The target was a DUF1488 domain-containing protein from Hyphomicrobiales.

Target sequence: MEIYHRYRENAVAPGSIAVKFYHSGDQIRGFLREVTPPGDDDTIFPGEEMEPHAAFRAARNKMSGDVMRPIYVELSEGVNWNPAWGQLE

Starting minibinder sequence: MILKHDDPDELAKALKKEVRKRVPKDAEVSARKVSEGGVTLVVLQVLFKIDGKTLAVLIRLRFKRPKEVDVDDIIEKIKRYARKVYEKLN

In silico complex, binder last:
Amino acid sequence: MEIYHRYRENAVAPGSIAVKFYHSGDQIRGFLREVTPPGDDDTIFPGEEMEPHAAFRAARNKMSGDVMRPIYVELSEGVNWNPAWGQLE
Amino acid sequence: MILKHDDPDELAKALKKEVRKRVPKDAEVSARKVSEGGVTLVVLQVLFKIDGKTLAVLIRLRFKRPKEVDVDDIIEKIKRYARKVYEKLN
């Protein structure tokens, strides 16, 4: 079972990968972003929208297969965690 | 256009309204306040539908000081970053 970690503002090391899940129409979709250093600056993240399983695969691929690196998950308002994806801590 | 608001919820509402006017009708636009971890953000997300793909652009505006937002500048950034992703995928 894959274990994921809930993203929390100012509680995640910069350089970490976060997957943000949100409603796109009547579907749940996600995209990846890199967590940036804390600060006062505005930030912008472009990316391709993906189905949830593809987003998890893409996140793991960005870690060069290092399964020890945590993947963070940000759930937008109204998005419930799906236990079939794994365990969210 | 410059938006200036003391209330991040009002900034989010105004920004969503102005961005929706300036992006394609089939794009999805959302904006909301996030207050967590000692910070307040206005988070704008635009989903562009292009050639059967959806490209997301997420902008996280830090609301630590009184915030003025140049909507024209925001739109230019959104378009520039969306183009960069599109080019990488094609």

Every structure and every effect on binding described here came from computation, and none was measured.

The first candidate had asparagine in place of Lys67, on the binder's fifth strand, where the lysine formed a salt bridge with the target's Asp42. Predicted binding was weaker. The asparagine found no lasting partner, probably because it was too short and lacked the charge to attract the aspartate. The starting design remained the parent sequence, the one each new candidate was built from and compared with.

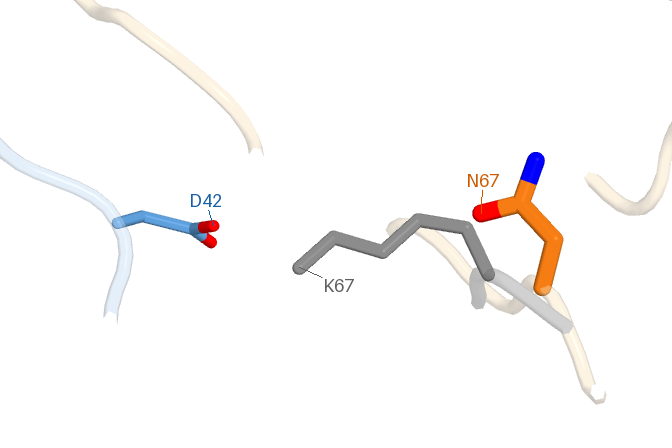
Asparagine (orange) in place of the binder's Lys67 (gray), with the target's Asp42 in blue. Only one of the repeated predictions is pictured each time, with dashes for its possible hydrogen bonds; the discussion ignores those that don't recur across predictions.

Next came aspartate in place of Arg60, on the fourth strand, and glycine in place of Arg65, in a loop. Arg65 had no stable contact. Arg60 formed a salt bridge with the target's Glu9, lay against its Arg33 and Phe45, and shared a backbone hydrogen bond with its Thr43. The candidate ranked far worse, and no reliable complex emerged. A short acid where a long base had reached Glu9 was the natural suspect, although the two substitutions could not be separated.

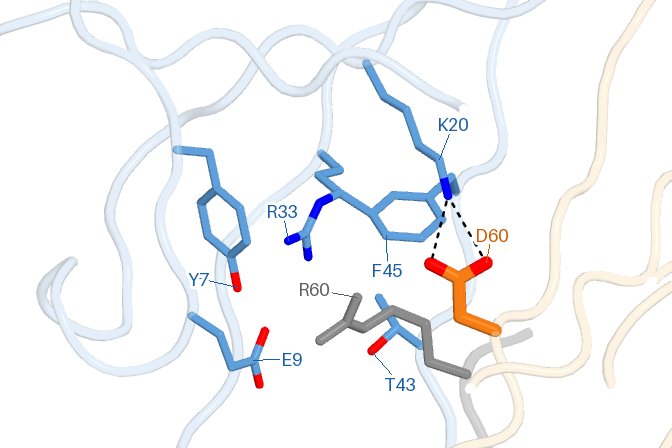
Aspartate in place of Arg60, with target residues including Glu9, Arg33, Thr43 and Phe45.

On the third strand, methionine was tried in place of Val39, which rested against the target's Glu9. Computed binding went down sharply. The methionine only grazed Glu9 and Asn10 of the target, and the binder's Glu28 and Glu36 lost their hydrogen bonds to the target's backbone. A long, flexible side chain seemed to fit less well here than a compact one.

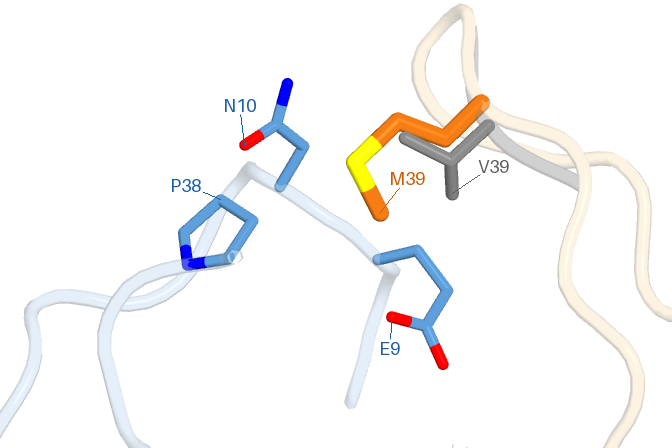
Methionine in place of Val39, near the target's Glu9, Asn10 and Pro38.

Another candidate combined isoleucine in place of Leu47, on the third strand, with glutamate in place of Leu61, on the fourth. These leucines lay against the target's Tyr22 and Asp42, respectively. The pair was predicted to be severely damaging, leaving no trustworthy binding arrangement. Glutamate beside an aspartate could have caused repulsion, but the different branching of isoleucine may also have mattered.

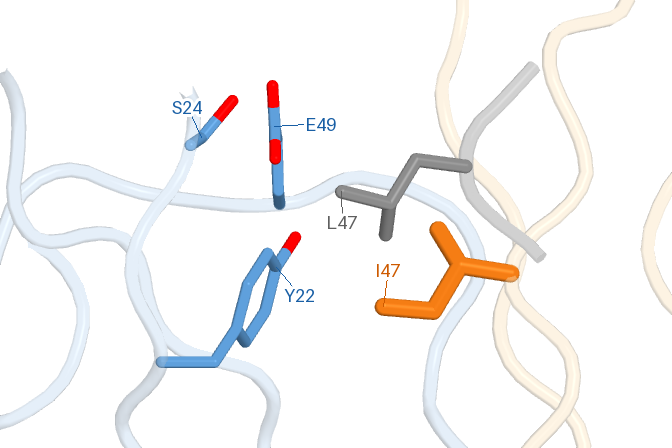
Isoleucine in place of Leu47, with the target's Tyr22, Ser24 and Glu49.

Then we had histidine in place of Gly37, on the second strand, and asparagine in place of Leu89, on the second helix. The glycine's backbone hydrogen-bonded to the target's Asn10, and the leucine leaned on the target's Glu48. Predicted binding was much weaker. Yet the histidine kept that bond and added contacts with the target's Arg8, Glu9 and Ala11, while the asparagine hydrogen-bonded to Glu48. These contacts did not explain the decline.

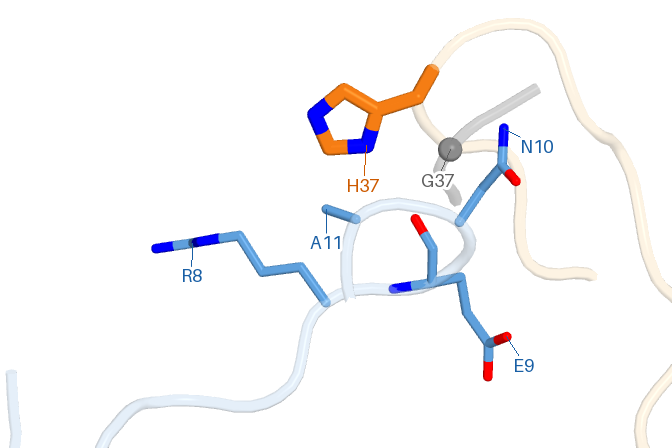
Histidine in place of Gly37, beside the target's Arg8, Glu9, Asn10 and Ala11.

Back on the fourth strand, glutamate went in place of Arg62. The arginine lay along the target's Asp40 and Asp41, and its backbone hydrogen-bonded to the target's Asp42. This candidate ranked worse. The glutamate gave up those contacts and merely brushed the target's Gly39. A loop with consecutive aspartates was presumably a poor neighbor for another negative charge.

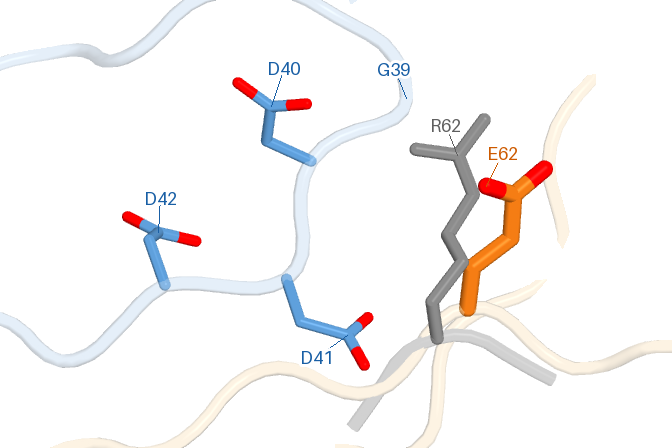
Glutamate in place of Arg62, with the target loop from Gly39 to Asp42.

In the middle of the same strand, phenylalanine was put in place of Leu58. The leucine sat against the target's Lys20, Phe31 and Phe45, and paired with Phe45 through the backbone. Computed binding fell a long way. The ring kept the backbone pairing but traded packing against Phe45 for the target's Tyr22, and the binder's Glu36 and Gly37 lost contacts with the target's Glu9 and Asn10. Its bulk may have shifted how the binder sat.

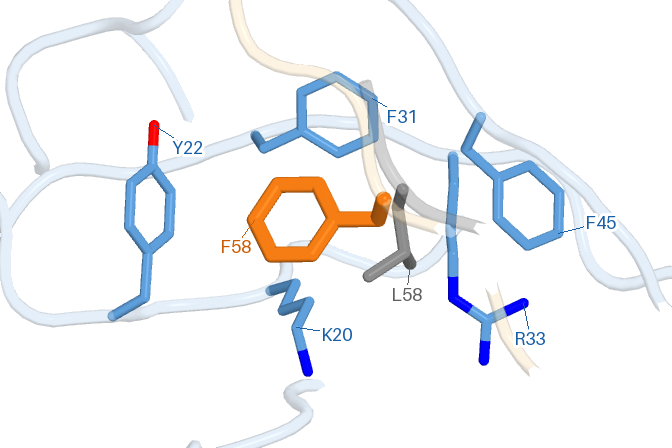
Phenylalanine in place of Leu58, among the target's Lys20, Tyr22, Phe31, Arg33 and Phe45.

On the second helix, glutamine was tried in place of Val85, which covered the target's Pro46 and Gly47. Predicted binding was weaker. The glutamine reached Gly47 but no longer Pro46, suggesting that the proline ring was better matched by a small nonpolar side chain.

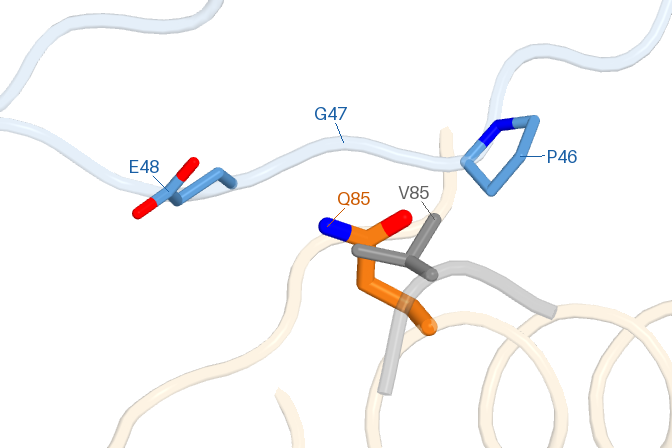
Glutamine in place of Val85, with the target's Pro46, Gly47 and Glu48.

The next candidate had glutamate in place of Leu58, the leucine that lay against the target's Lys20, Phe31 and Phe45. It ranked better and became the parent sequence. The glutamate kept the backbone bond to Phe45 and the packing against Lys20 and Phe31, and it formed a salt bridge with Lys20, displacing the hydrogen bond from the binder's Gln45. The binder's Arg60 also gained a salt bridge with the target's Glu74, though that had happened with phenylalanine too. The likelier reason was that glutamate offered both carbon atoms for packing and a charge to match the lysine, apparently outweighing its own closeness to Glu74.

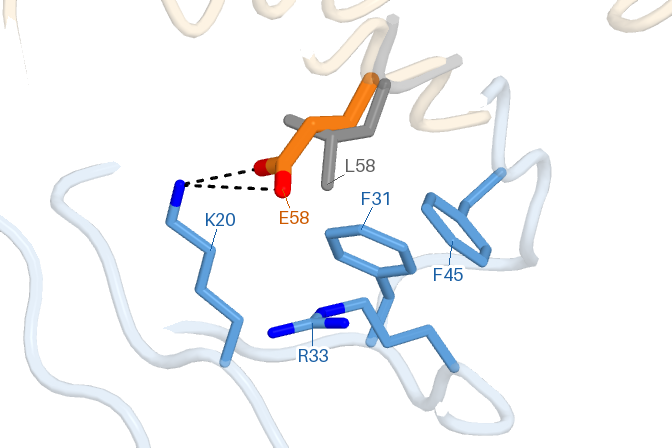
Glutamate in place of Leu58, with the target's Lys20, Phe31, Arg33 and Phe45.

Nearby on the fourth strand, lysine went in place of Ala56, which touched the target's Phe31 and shared a backbone hydrogen bond with its Gly47. The substitution was predicted to be highly damaging, and no credible complex formed. Where the two backbones ran so close, there was probably no room for a long, charged side chain.

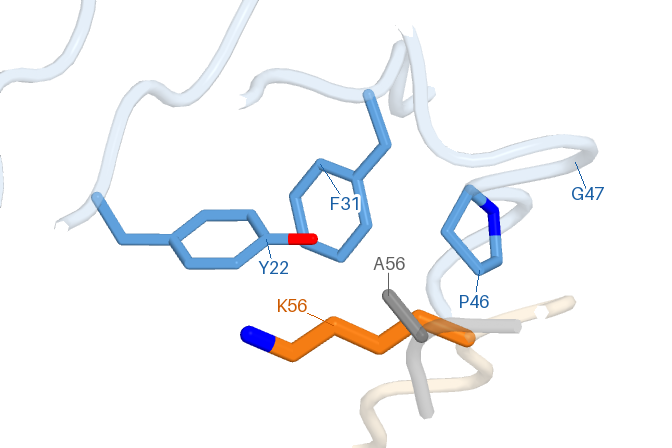
Lysine in place of Ala56, near the target's Tyr22, Phe31, Pro46 and Gly47.

Threonine in place of Gly37 was then paired with phenylalanine in place of Val57, on the fourth strand. The glycine had its backbone bond to the target's Asn10, and the valine lay against the target's Ile44 and Pro46. Computed binding dropped steeply. The threonine bonded to the backbone of the target's Glu9 instead, and the phenylalanine kept Pro46 but lost Ile44. Either larger side chain could have disturbed the fit.

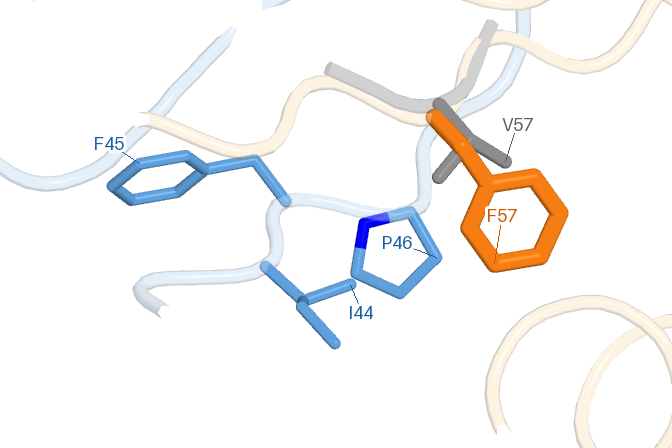
Phenylalanine in place of Val57, with the target's Ile44, Phe45 and Pro46.

At the edge of the interface, glutamine was put in place of Lys49, a third-strand residue that only skimmed the target's Ser24. The candidate ranked worse. The glutamine made no persistent contact, and losing so faint a touch hardly accounted for the result.

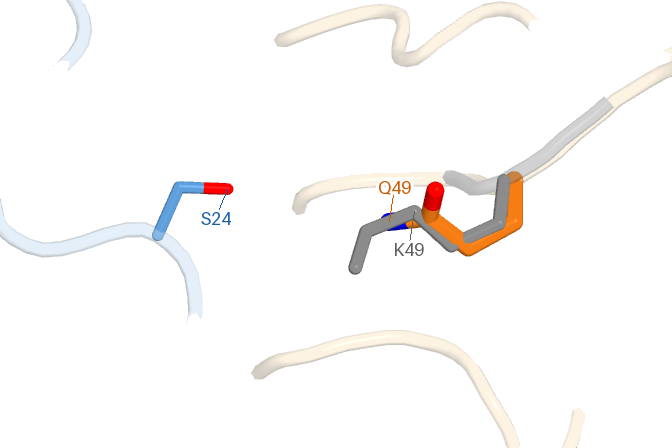
Glutamine in place of Lys49, near the target's Ser24.

The following candidate carried isoleucine in place of Arg32, on the second strand, and leucine in place of Glu58. In the parent sequence, these residues formed salt bridges with the target's Glu77 and Lys20, respectively. Predicted binding was far weaker. The isoleucine scarcely reached Glu77, while the leucine resumed its original packing without the charge pair. Undoing the earlier gain at position 58 probably contributed, and the isoleucine's share was unknown.

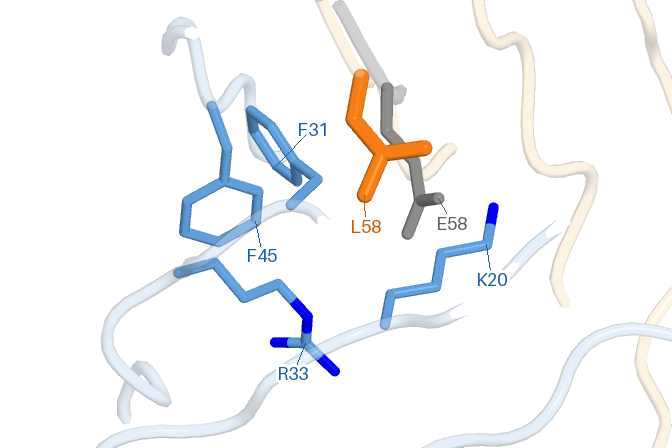
Leucine in place of Glu58, with the target's Lys20, Phe31, Arg33 and Phe45.

Methionine in place of Lys49 came together with threonine in place of Ile78, on the second helix. The old residues had only glancing contact with the target, at Ser24 and Ile44 respectively. The pair was predicted to be tolerated, ranking about level with the parent sequence, which was kept. The methionine had no regular partner, and the threonine still just brushed Ile44. Lysine was evidently not essential at position 49, at least in this combination.

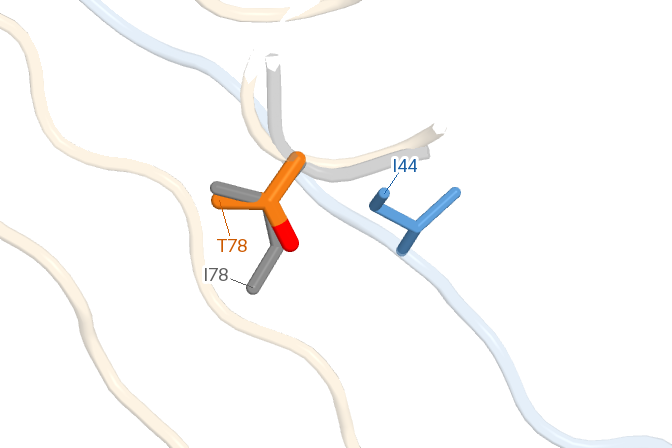
Threonine in place of Ile78, beside the target's Ile44.

We then had valine in place of Glu28, on the second strand, and glutamate in place of Leu55, on the fourth. Glu28 lay against the target's Ser24 and hydrogen-bonded to the backbone of its Gly25, while Leu55 hardly touched its Gly47. This candidate ranked much worse. The valine lost both contacts, the new glutamate grazed the target's Gly47 and Glu48, and the binder's Val57 and Val85 slipped off the target's Pro46. The missing hydrogen bond or the added acid near Glu48 could have been responsible.

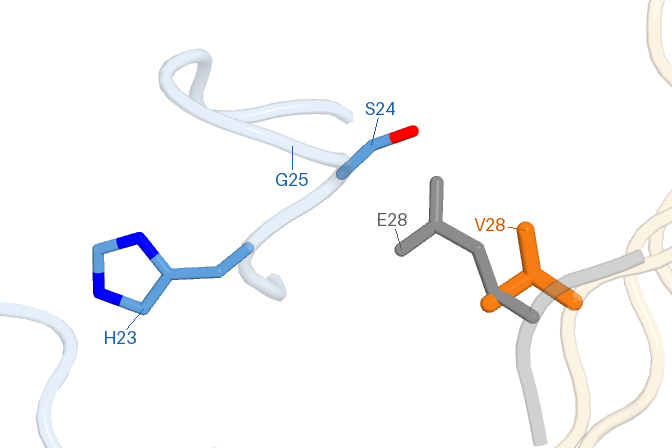
Valine in place of Glu28, with the target's His23, Ser24 and Gly25.

Alanine was tried alone in place of Arg60, which by now bridged to the target's Glu9 and Glu74 while lying against its Arg33 and Phe45. Computed binding went down drastically, with no dependable model of the complex. Alanine could still offer the backbone bond, so the arginine's side chain itself appeared to anchor the interface, despite the target's positive Lys20 and Arg33 close by.

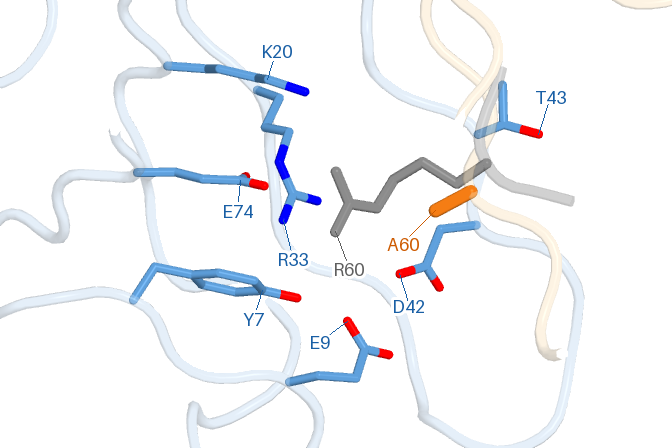
Alanine in place of Arg60, with target residues including Glu9, Lys20, Arg33 and Glu74.

Another candidate put glutamine in place of Glu58 and valine in place of Arg60. The old residues supplied the salt bridges to the target's Lys20, Glu9 and Glu74. Together the substitutions were predicted to be very damaging, and again no convincing complex appeared. Given the alanine result, losing the arginine might have been enough, so little could be concluded about the glutamine.

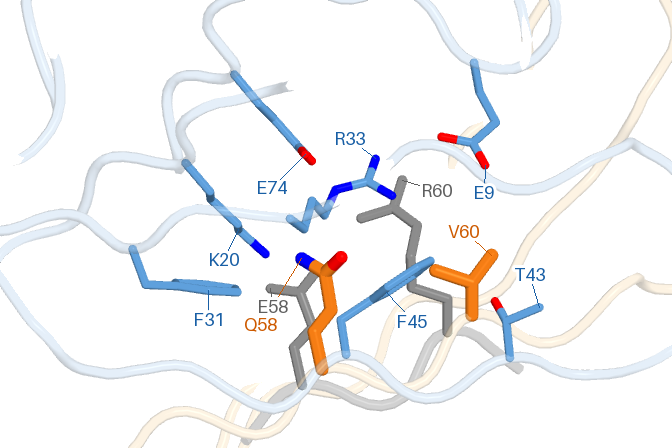
Glutamine in place of Glu58 and valine in place of Arg60, with target residues including Glu9, Lys20, Arg33 and Glu74.

Toward the start of the fourth strand, tyrosine went in place of Lys53, which formed a salt bridge with the target's Glu48. Predicted binding was essentially unchanged, and the parent sequence stayed. The tyrosine made only slight contact with Glu48, so this salt bridge seemed to be worth little, perhaps because it was exposed to water.

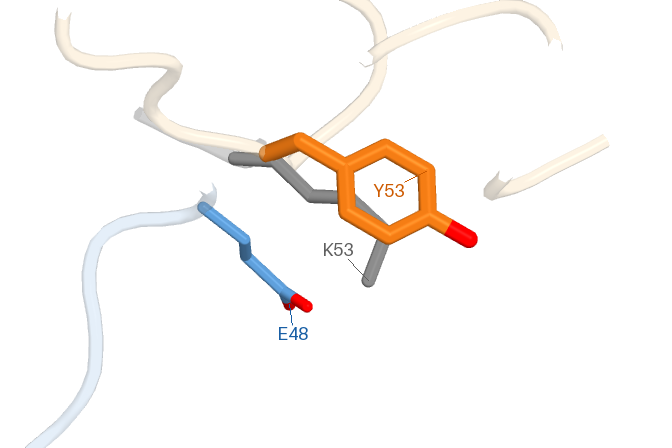
Tyrosine in place of Lys53, next to the target's Glu48.

Threonine in place of Asp6, in a loop, was combined with glutamate in place of Arg32. Asp6 had no stable contact, while Arg32 lay against the target's Glu77 and formed a salt bridge with it. Computed binding went up, and both substitutions were carried forward. The threonine stayed clear of the target, and the glutamate hydrogen-bonded to the backbone of Glu77 despite their like charges. The binder's Glu58 gained a salt bridge with the target's Arg33, while Gly37 lost its bond to the target's Asn10. The Arg33 bridge had also appeared, without benefit, in the candidate with methionine at 49, so the contacts gave no clear explanation, and neither substitution could be credited alone.

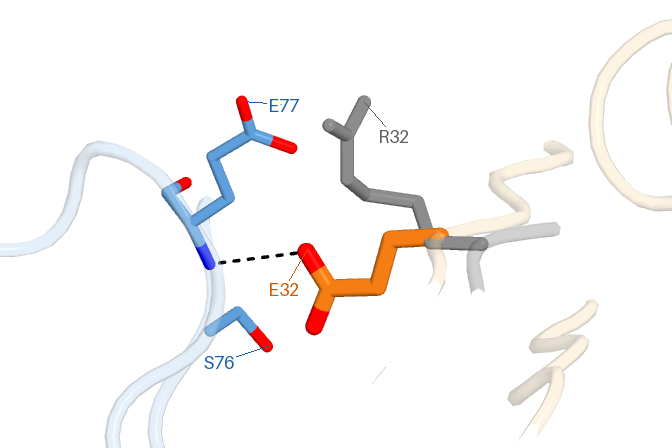
Glutamate in place of Arg32, with the target's Ser76 and Glu77.

That candidate was the best overall. With threonine in place of Asp6, glutamate in place of Arg32 and glutamate in place of Leu58, it ranked far better than the starting design, and its interface was predicted with confidence.

Final sequence: MILKHTDPDELAKALKKEVRKRVPKDAEVSAEKVSEGGVTLVVLQVLFKIDGKTLAVEIRLRFKRPKEVDVDDIIEKIKRYARKVYEKLN

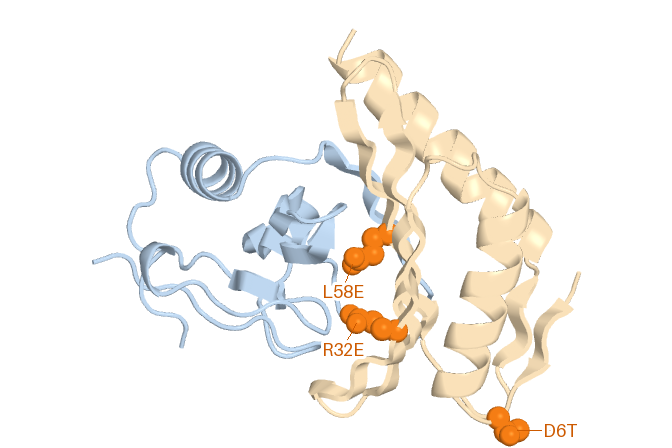
The whole final complex, with the target in pale blue, the binder in pale orange and the side chains that differ from the start as orange spheres.

So what did this target want? The predictions favored a binder strand, through positions 54 to 60, paired backbone to backbone with the target from Glu49 to Thr43. On that strand they favored a small alanine at 56 against the target's Phe31, glutamate at 58 facing its Lys20 and Arg33, and above all arginine at 60, reaching its Glu9 and Glu74. Beside the target's acidic loop, Asp40 to Asp42, they preferred the binder's positive Arg62 and Lys67. They also favored compact nonpolar side chains, with valine at 39 against the target's Glu9 and at 85 against its Pro46. The best design had glutamate at 32 and threonine at 6, supported only as a pair, and it kept Glu28, Gly37, Leu47, Val57 and Leu61, which had been changed only in combinations that ranked far worse.

The predictions argued against removing Arg60, adding bulk at 39, 56 or 58, placing an acid at 62, or using glutamine at 49 or 85. Positions 53 and 78 appeared more forgiving. Finally, they did not reward every attractive contact: added hydrogen bonds sometimes accompanied a decline, and the salt bridges to the target's Glu48 and Glu77 could be given up, whereas those at the center of the paired strands seemed to matter most.